# Shaping an antibody Fv against ThiS

The target is the sulfur carrier protein ThiS from Bacillota: MVVEVRLYATLRRYTPTRPNGVITVEVPAGITVLDLVKKIEVDPTEIHLIMINGIGCELEKIICDGDRVGLFPPVGGG

The starting Fv, with its heavy chain (HC) and light chain (LC) each numbered sequentially, is: VH: EVKLQESGPSLVKPSQTLSLTCSVTGDSIDDDLWSWIRQFPGNRLEYMGFVYDEDEGYYNPSLKSRISITRDTSKNQYYLDLNSVTTEDTAVYYCANLFGAYWGQGTTVTVSS VL: DIELTQSPATLSVTPGNSVSISCRASQSILTNGGKSYLFWYQQKSHESPRLLIKYANKLVSGIPSRFSGSGSGTDFTLSINSVETEDLAVYFCQQQRNVPFTFGGGTKLEIK

A model of the two together, with the target as the first chain:
């Protein structure tokens, strides 16, 4: 399945070839947000907020085909 | 050092649009996430939303049809537009980063005829 | 929405004594990483909120060590050991686990 991932603020450093921080990731069905985060090699401890299609969620949320996953860091004092 | 400063009108008539600006200095607005928070008479705080793209943000569902938060990276500013205001929108409006480490001084907005 | 209930609404304390302020979440704000996304703010009269405690128990740099936070999941406490007159303020908890982020109703600390 295919998932769009958007990395914000300082997390954009994980996508240096994509300055807008938007990547498309091909993953097996039934994986969690944590599995996705590990696949793209983002340190989970740098994530403050996760949203799928504009709805807040947790790392164990199962991802569906065509989902938009936003990853937000604890910048400014975090 | 990062500083935030709200600006805009202190008095708005009912049914009008409240428009506020937050000016950020000491950091680029691309390097953080930026929110609006308001405080009603009696101290209750309400998180209004945050901006994460030039024209896209998260909005509190309680405000969703009335609110827009936008940013302008070239000016290092972000904005609040709140449509169709009523006297219940009278509050102190704060800009702040998402994490809550930096806050503006707040600007008092009164909605009155 | 995750509701936060603070108690008490008002505290009155003599300087040098200690106080505790409670914040209870309507659902768990603990993540798989073991962090509780609970934040404490101090707001003095005519000022904006100031972040004191992040992640329930981590003191923000520059905040006096007489402030501390404890709790996990749903039940959280802000403690002020040996209250000073400058601690006169309203104290708020906030959760950042899920949007919309929400605040507690506040606790007013009065001196004497």

Every structure and outcome here comes from computation, and no affinity has been measured.

## The heavy-chain loops and their light-chain neighbors

HC D31 grazes target A9, T10 and V75, while HC F50 packs against target L49 and F72. True or false: a variant with HC D31E and F50Y is predicted to bind less tightly than the starting design, our template. True, and by a wide margin. No reliable pose emerges. The added hydroxyl may suit that nonpolar patch poorly, though the longer acid could also contribute.

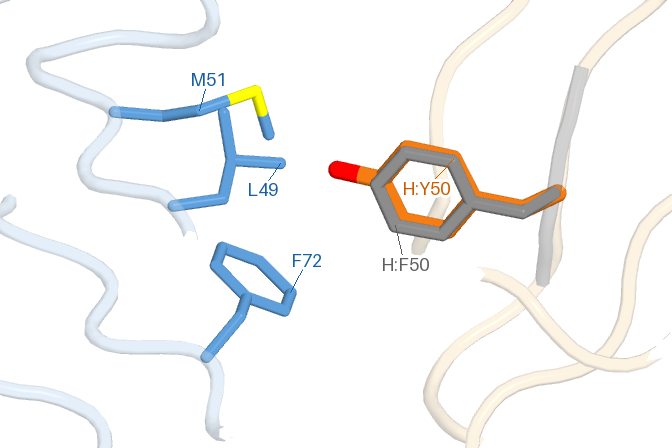
HC F50Y, laid onto the template's pose near target L49, M51 and F72, with the old side chain gray, the new one orange and target residues blue. Dashes in these pictures mark polar contacts in a single prediction; the text counts only contacts that most of the models share.

HC L33 and Y52 both rest on target F72, and HC Y52 also meets target Y8. LC Y37 lies against target H48 and hydrogen-bonds to the target's I47 backbone. Would HC L33K, HC Y52A and LC Y37F be expected to raise or lower binding? Lower it sharply. The variant's placement is uncertain, but adding a charge and removing a ring plausibly spoils the cover over target F72.

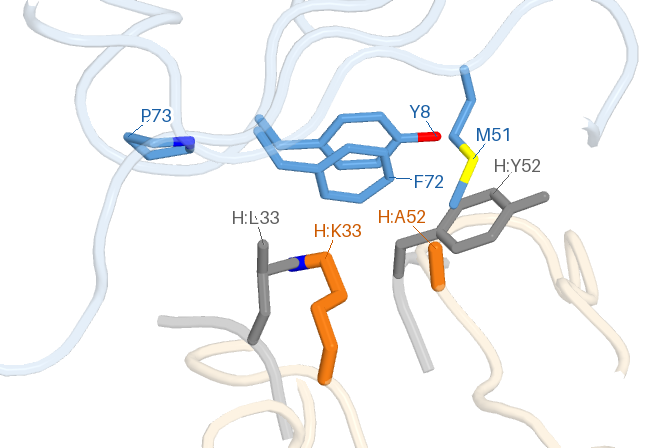
HC Y52A and L33K near target Y8, M51, F72 and P73.

HC E56 forms salt bridges with target R6 and R68, and HC A101 brushes target G76 and G77. Do HC E56Q and A101Q leave predicted binding unchanged? No, it goes down, and the pose becomes unreliable. Glutamine cannot offset the arginines' charge, and a larger residue might crowd the target's glycine tail.

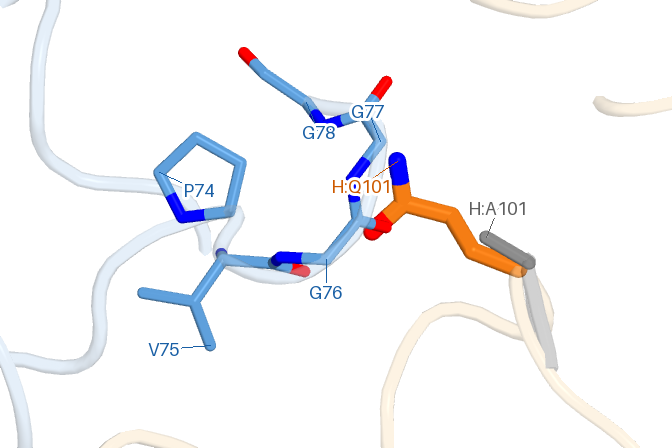
HC A101Q, laid onto the template's pose, beside target P74 through G78.

HC Y58 packs against target M51, and HC Y102 against target G76. What do HC Y58L and Y102H do to predicted affinity? They lower it. Both replacements shrink an aromatic side chain, but without a trustworthy pose their effects cannot be separated.

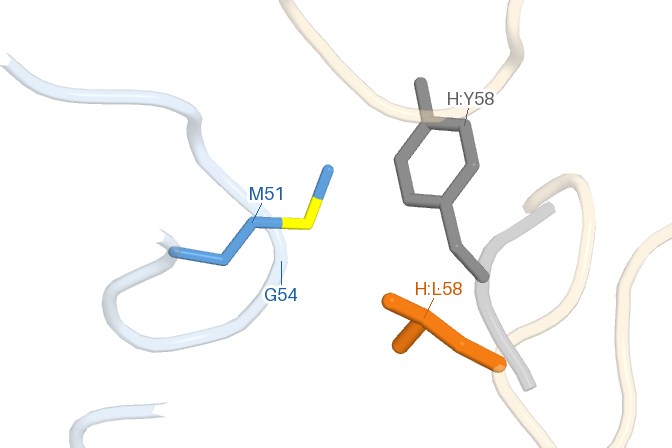
HC Y58L near target M51 and G54.

HC D32 touches target V75, and LC F39 sits against target H48. Suppose HC D32Y and LC F39Q go in together: what happens to modelled binding? It decreases, with no dependable pose. Extra bulk near the target's tail or the loss of a ring beside its histidine could be responsible.

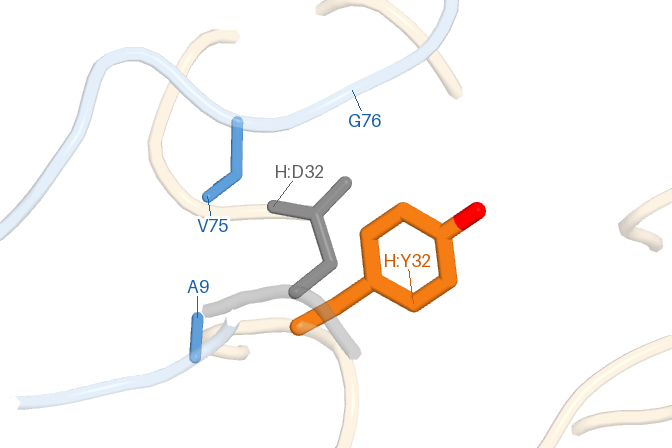
HC D32Y near target A9, V75 and G76.

LC N98 skims target G56 and C57, and LC V99 packs against target L49. True or false: combining LC N98F and V99H with HC D32Y, again beside target V75, is predicted to weaken binding. True, greatly. The complex cannot be placed with confidence, perhaps because the new rings overfill spaces that held small side chains.

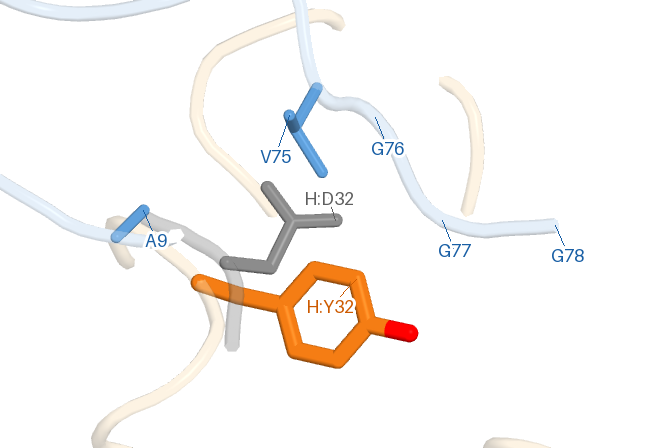
HC D32Y near target A9 and V75 through G78.

## Around target H48 and the glycine tail

HC F99 lies across target H48, P74, G77 and G78, whereas HC G100 has no lasting target contact. Would HC F99L and G100M be expected to raise or lower binding? Raise it, most likely, so this variant becomes the template. HC L99 packs only against target G77 and HC M100 makes no stable contact, but HC D32 gains a hydrogen bond to the target's G76 backbone. The reshaped loop may let the tail settle better, though neither replacement can be credited alone.

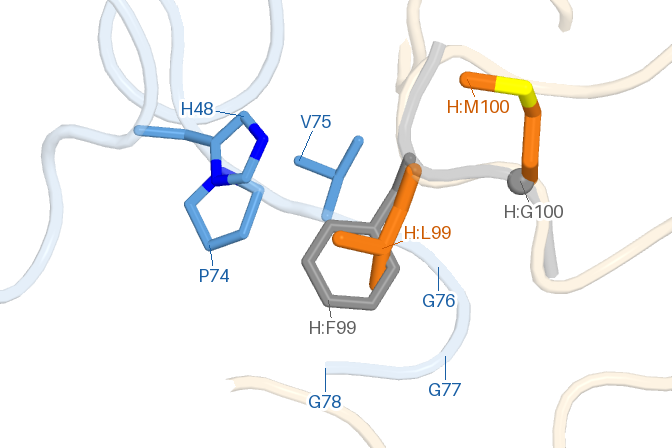
HC F99L and G100M beside target H48 and P74 through G78.

HC L33 still covers target F72. LC Y37 contacts target H48 and the I47 backbone, and LC Y55 hydrogen-bonds to the same histidine. Do HC L33R, LC Y37K and LC Y55K leave predicted binding unchanged? No, it drops steeply, and no convincing pose remains. Positive side chains are probably costly to bury against these rings.

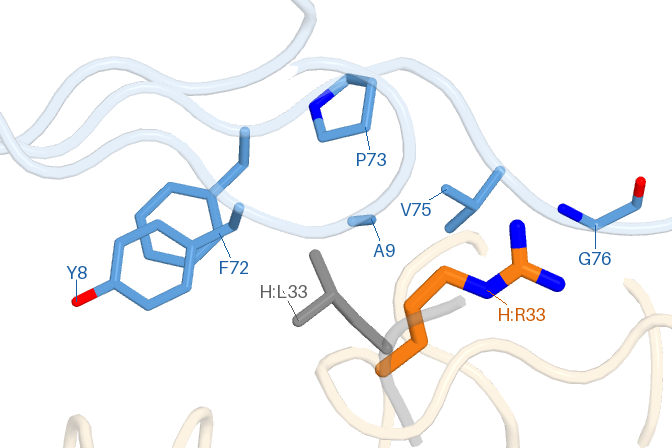
HC L33R near target Y8, A9, F72 and P73.

HC D32 now touches target V75 and bonds to the G76 backbone, while HC L98 only grazes target H48, F72 and P73. What do HC D32L and L98W do to predicted affinity? They lower it. HC W98 packs against target L49, F72 and G76 and bonds to the P73 backbone. However, HC L32 merely rests on target G77, and target R12 trades HC D30 for HC D31. The added packing may not repay the lost hydrogen bond and the rearrangement.

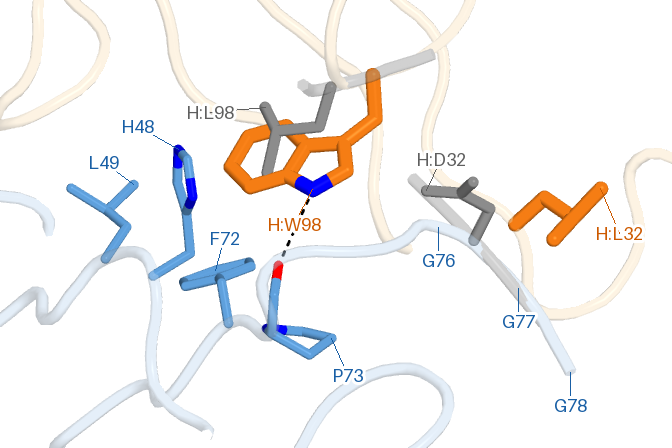
HC L98W and D32L near target H48, L49, F72, P73 and G76.

HC Y102 rests on target G76, and LC Y37 still engages target I47 and H48. What happens to modelled binding with HC Y102R and LC Y37N? It increases, and both join the template. The new side chains scarcely reach the target, at G78 and H48 respectively, but the pose shifts. HC D31 takes over the salt bridge to target R12 from HC D30, packs against target A9 and bonds to its backbone, while HC D32 leaves target V75. The benefit seems to come from reseating the Fv, and neither tyrosine is indispensable.

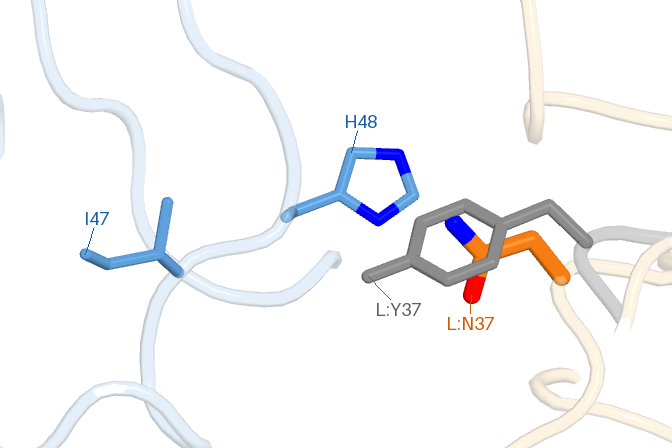
LC Y37N beside target I47 and H48.

## The charged edge of the target's sheet

HC E56 packs against target R68 and forms a salt bridge with it. HC G57 brushes target G54, and LC K35 brushes target T45 and P74. True or false: HC E56D, HC G57A and LC K35R are predicted to weaken binding. False; the variant is computed to bind more tightly and becomes the template. HC D56 keeps the salt bridge, HC A57 remains marginal, and LC R35 bonds to the target's T45 backbone. HC Y52 gains a backbone hydrogen bond to target Y8, and HC Y58 packs against target M51, although HC R71 nears the like-charged target R6. A shorter acid may draw the loop closer, but the replacements are not tested separately.

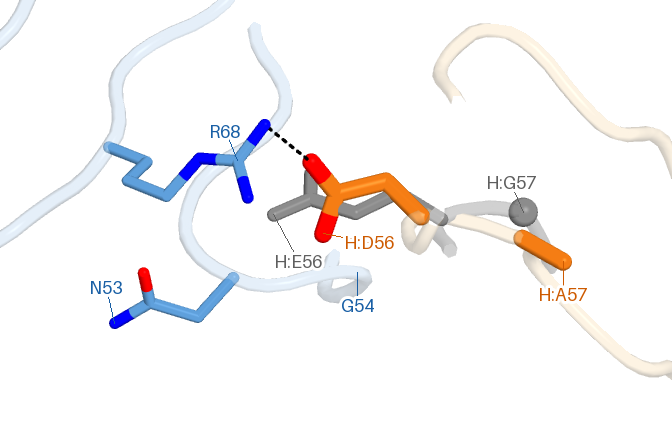
HC E56D and G57A near target N53, G54 and R68.

HC D55 has no consistent contact with the target. Would reversing its charge with HC D55R be expected to raise or lower binding? Raise it, and the replacement is carried forward. HC R55 forms a salt bridge with target E4 and packs against target R68, despite the positive charge of that residue and nearby target R6. HC E54 now pairs with target R6, and HC D56 packs against target N53 and G54, while HC D53 loses its bridge to target R68. A basic residue among acids apparently matches this mixed-charge surface better.

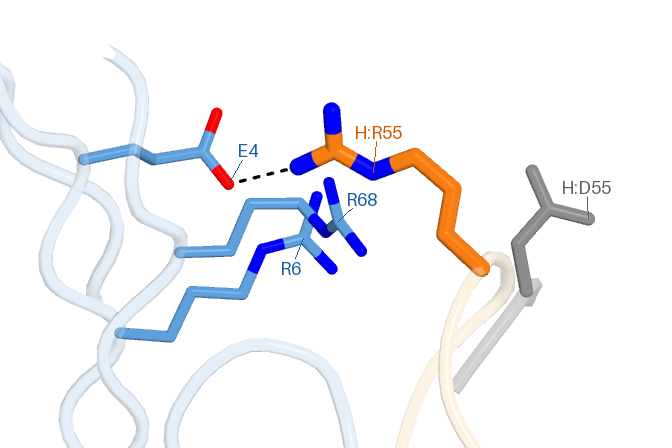
HC D55R among target E4, R6 and R68.

HC D31 contacts target A9 and R12 through packing, a backbone hydrogen bond and a salt bridge, and HC D53 leans on target R6. Do HC D31N and D53S leave predicted binding unchanged? Yes, roughly, and the template stays. HC N31 keeps the bond to target A9 and hydrogen-bonds to target R12, while HC S53 still meets target R6, so neutral polar residues seem adequate here. HC R55 loses its bridge to target E4 but also moves away from target R6, changes that may offset each other.

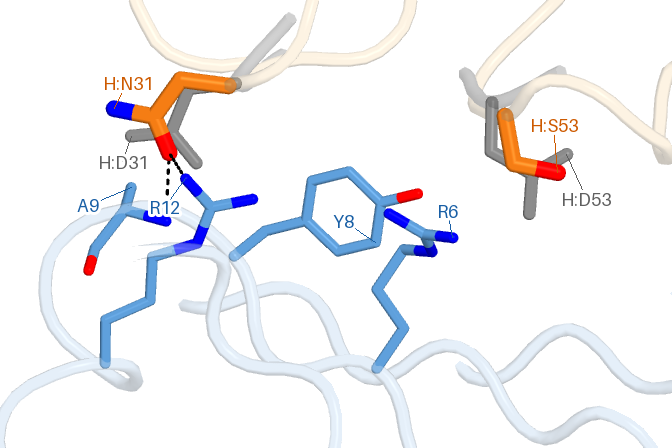
HC D31N and D53S near target R6, Y8, A9 and R12.

## The nonpolar center and its polar borders

HC L99 now packs against target F72 and P73, and its backbone hydrogen-bonds to those of target G76 and G77. What does HC L99V do to predicted affinity? It lowers it drastically. Valine keeps only the bond to target G77, and HC D31 stops packing against target A9. Shorter and branched nearer the backbone, valine probably lacks the reach that leucine and the original phenylalanine offer.

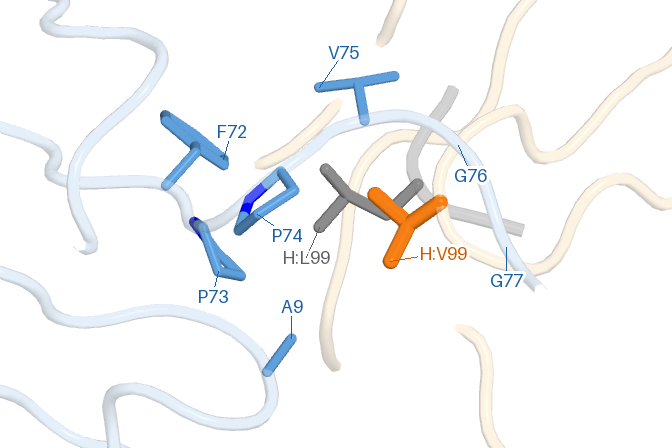
HC L99V near target A9 and F72 through G77.

HC D53 touches target R6, and HC D56 pairs with target R68 while resting on target N53 and G54. LC Q96 packs against and hydrogen-bonds to target H48. What happens to modelled binding with HC D53S, HC D56N and LC Q96D? It falls a long way. HC S53 hardly reaches the target, HC N56 offers target R68 only a hydrogen bond, and the bridges from HC E54 and R55 disappear. LC D96 keeps its contacts. Since HC D53S was tolerated in another pairing, further loss of negative charge in this loop is a reasonable suspect, though the new LC acid may carry a hidden cost.

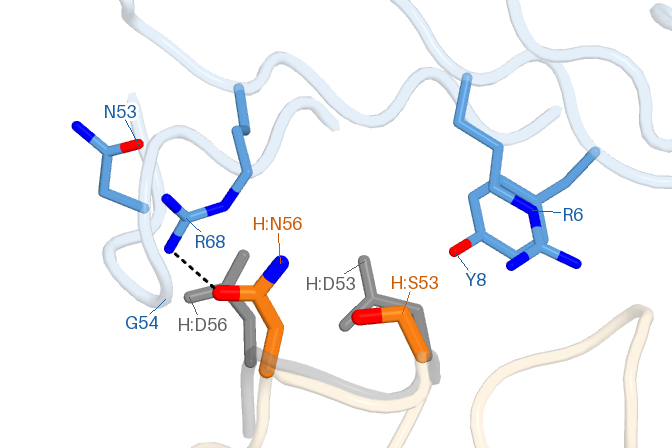
HC D56N and D53S near target R6, Y8, N53, G54 and R68.

HC L33 packs against target L49 and F72, and LC K54 bonds to the backbone of target V75 and G76. LC Y55 rests on target H48, P74 and V75, hydrogen-bonding to the histidine and to the valine's backbone. True or false: HC L33E, LC K54S and LC Y55P are predicted to weaken binding. True, severely, and no credible pose is found. The variant likely buries an acid while giving up its hold on the tail. Charges of either sign at HC 33 have fared badly, though always alongside other replacements.

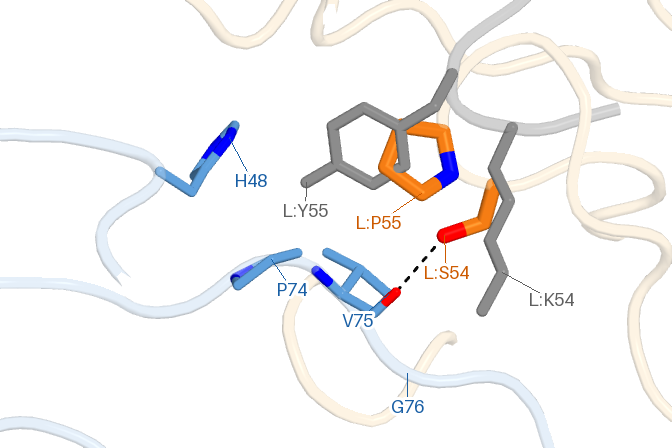
LC Y55P and K54S near target H48, P74, V75 and G76.

HC D56 contacts target N53, G54 and R68, and HC Y58 covers target M51. Would HC D56T and Y58L be expected to raise or lower binding? Lower it, by a lot. HC L58 still packs against target M51 and adds G54, but HC T56 only grazes target G54. Packing of HC R55 against target R68 and of HC D31 against target R12 is also lost. Every variant that neutralizes HC 56 does worse, which suggests the salt bridge matters, although HC Y58L also appeared in an earlier losing pair.

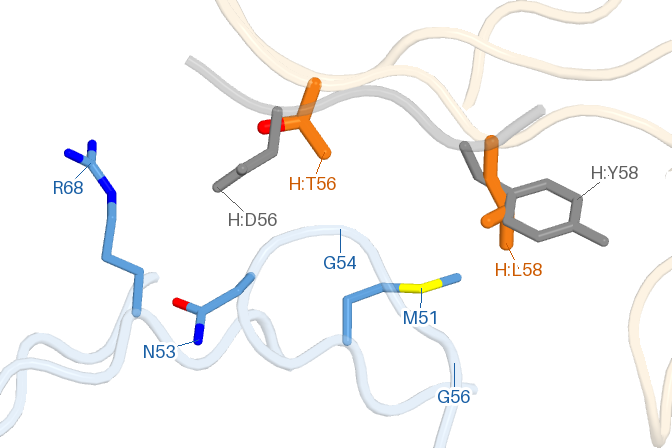
HC D56T and Y58L near target M51, N53, G54, G56 and R68.

## What ThiS asks of a binder

The best design carries HC D55R, E56D, G57A, F99L, G100M and Y102R with LC K35R and Y37N. Its interface is modelled confidently, and it is predicted to bind far better than the start: VH: EVKLQESGPSLVKPSQTLSLTCSVTGDSIDDDLWSWIRQFPGNRLEYMGFVYDERDAYYNPSLKSRISITRDTSKNQYYLDLNSVTTEDTAVYYCANLLMARWGQGTTVTVSS VL: DIELTQSPATLSVTPGNSVSISCRASQSILTNGGRSNLFWYQQKSHESPRLLIKYANKLVSGIPSRFSGSGSGTDFTLSINSVETEDLAVYFCQQQRNVPFTFGGGTKLEIK

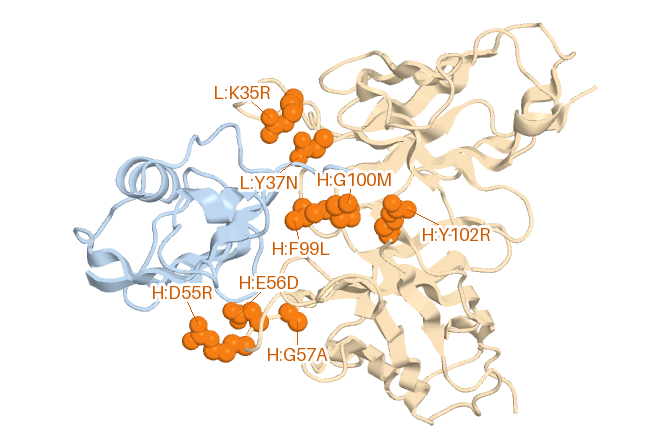
The final complex, with ThiS pale blue, the Fv pale orange and side chains that differ from the start as orange spheres.

The predictions favor nonpolar and aromatic cover over target Y8, L49, M51 and F72, supplied by HC L33, F50, Y52, Y58 and L99 and by LC F101. Around target H48 they favor the rings of LC F39 and Y55 and the neutral, polar LC Q96. The target's tail offers mostly backbone, which HC L99, LC K54 and LC Y55 hold by hydrogen bonds.

At the edges, the favored pattern has acids at HC 54 and 56 facing target R6 and R68, with arginine at HC 55 reaching target E4. LC R97 pairs with target E58, and LC R35 bonds to the target's T45 backbone. Either aspartate or asparagine at HC 31 appears to suit target A9 and R12.

The clearest thing to avoid is shortening HC 99 to valine. On the less certain evidence of combined replacements, the predictions also disfavor charge at HC 33, a neutral HC 56, bulky residues at HC 32, and loss of the tyrosines at HC 52, HC 58 and LC 55.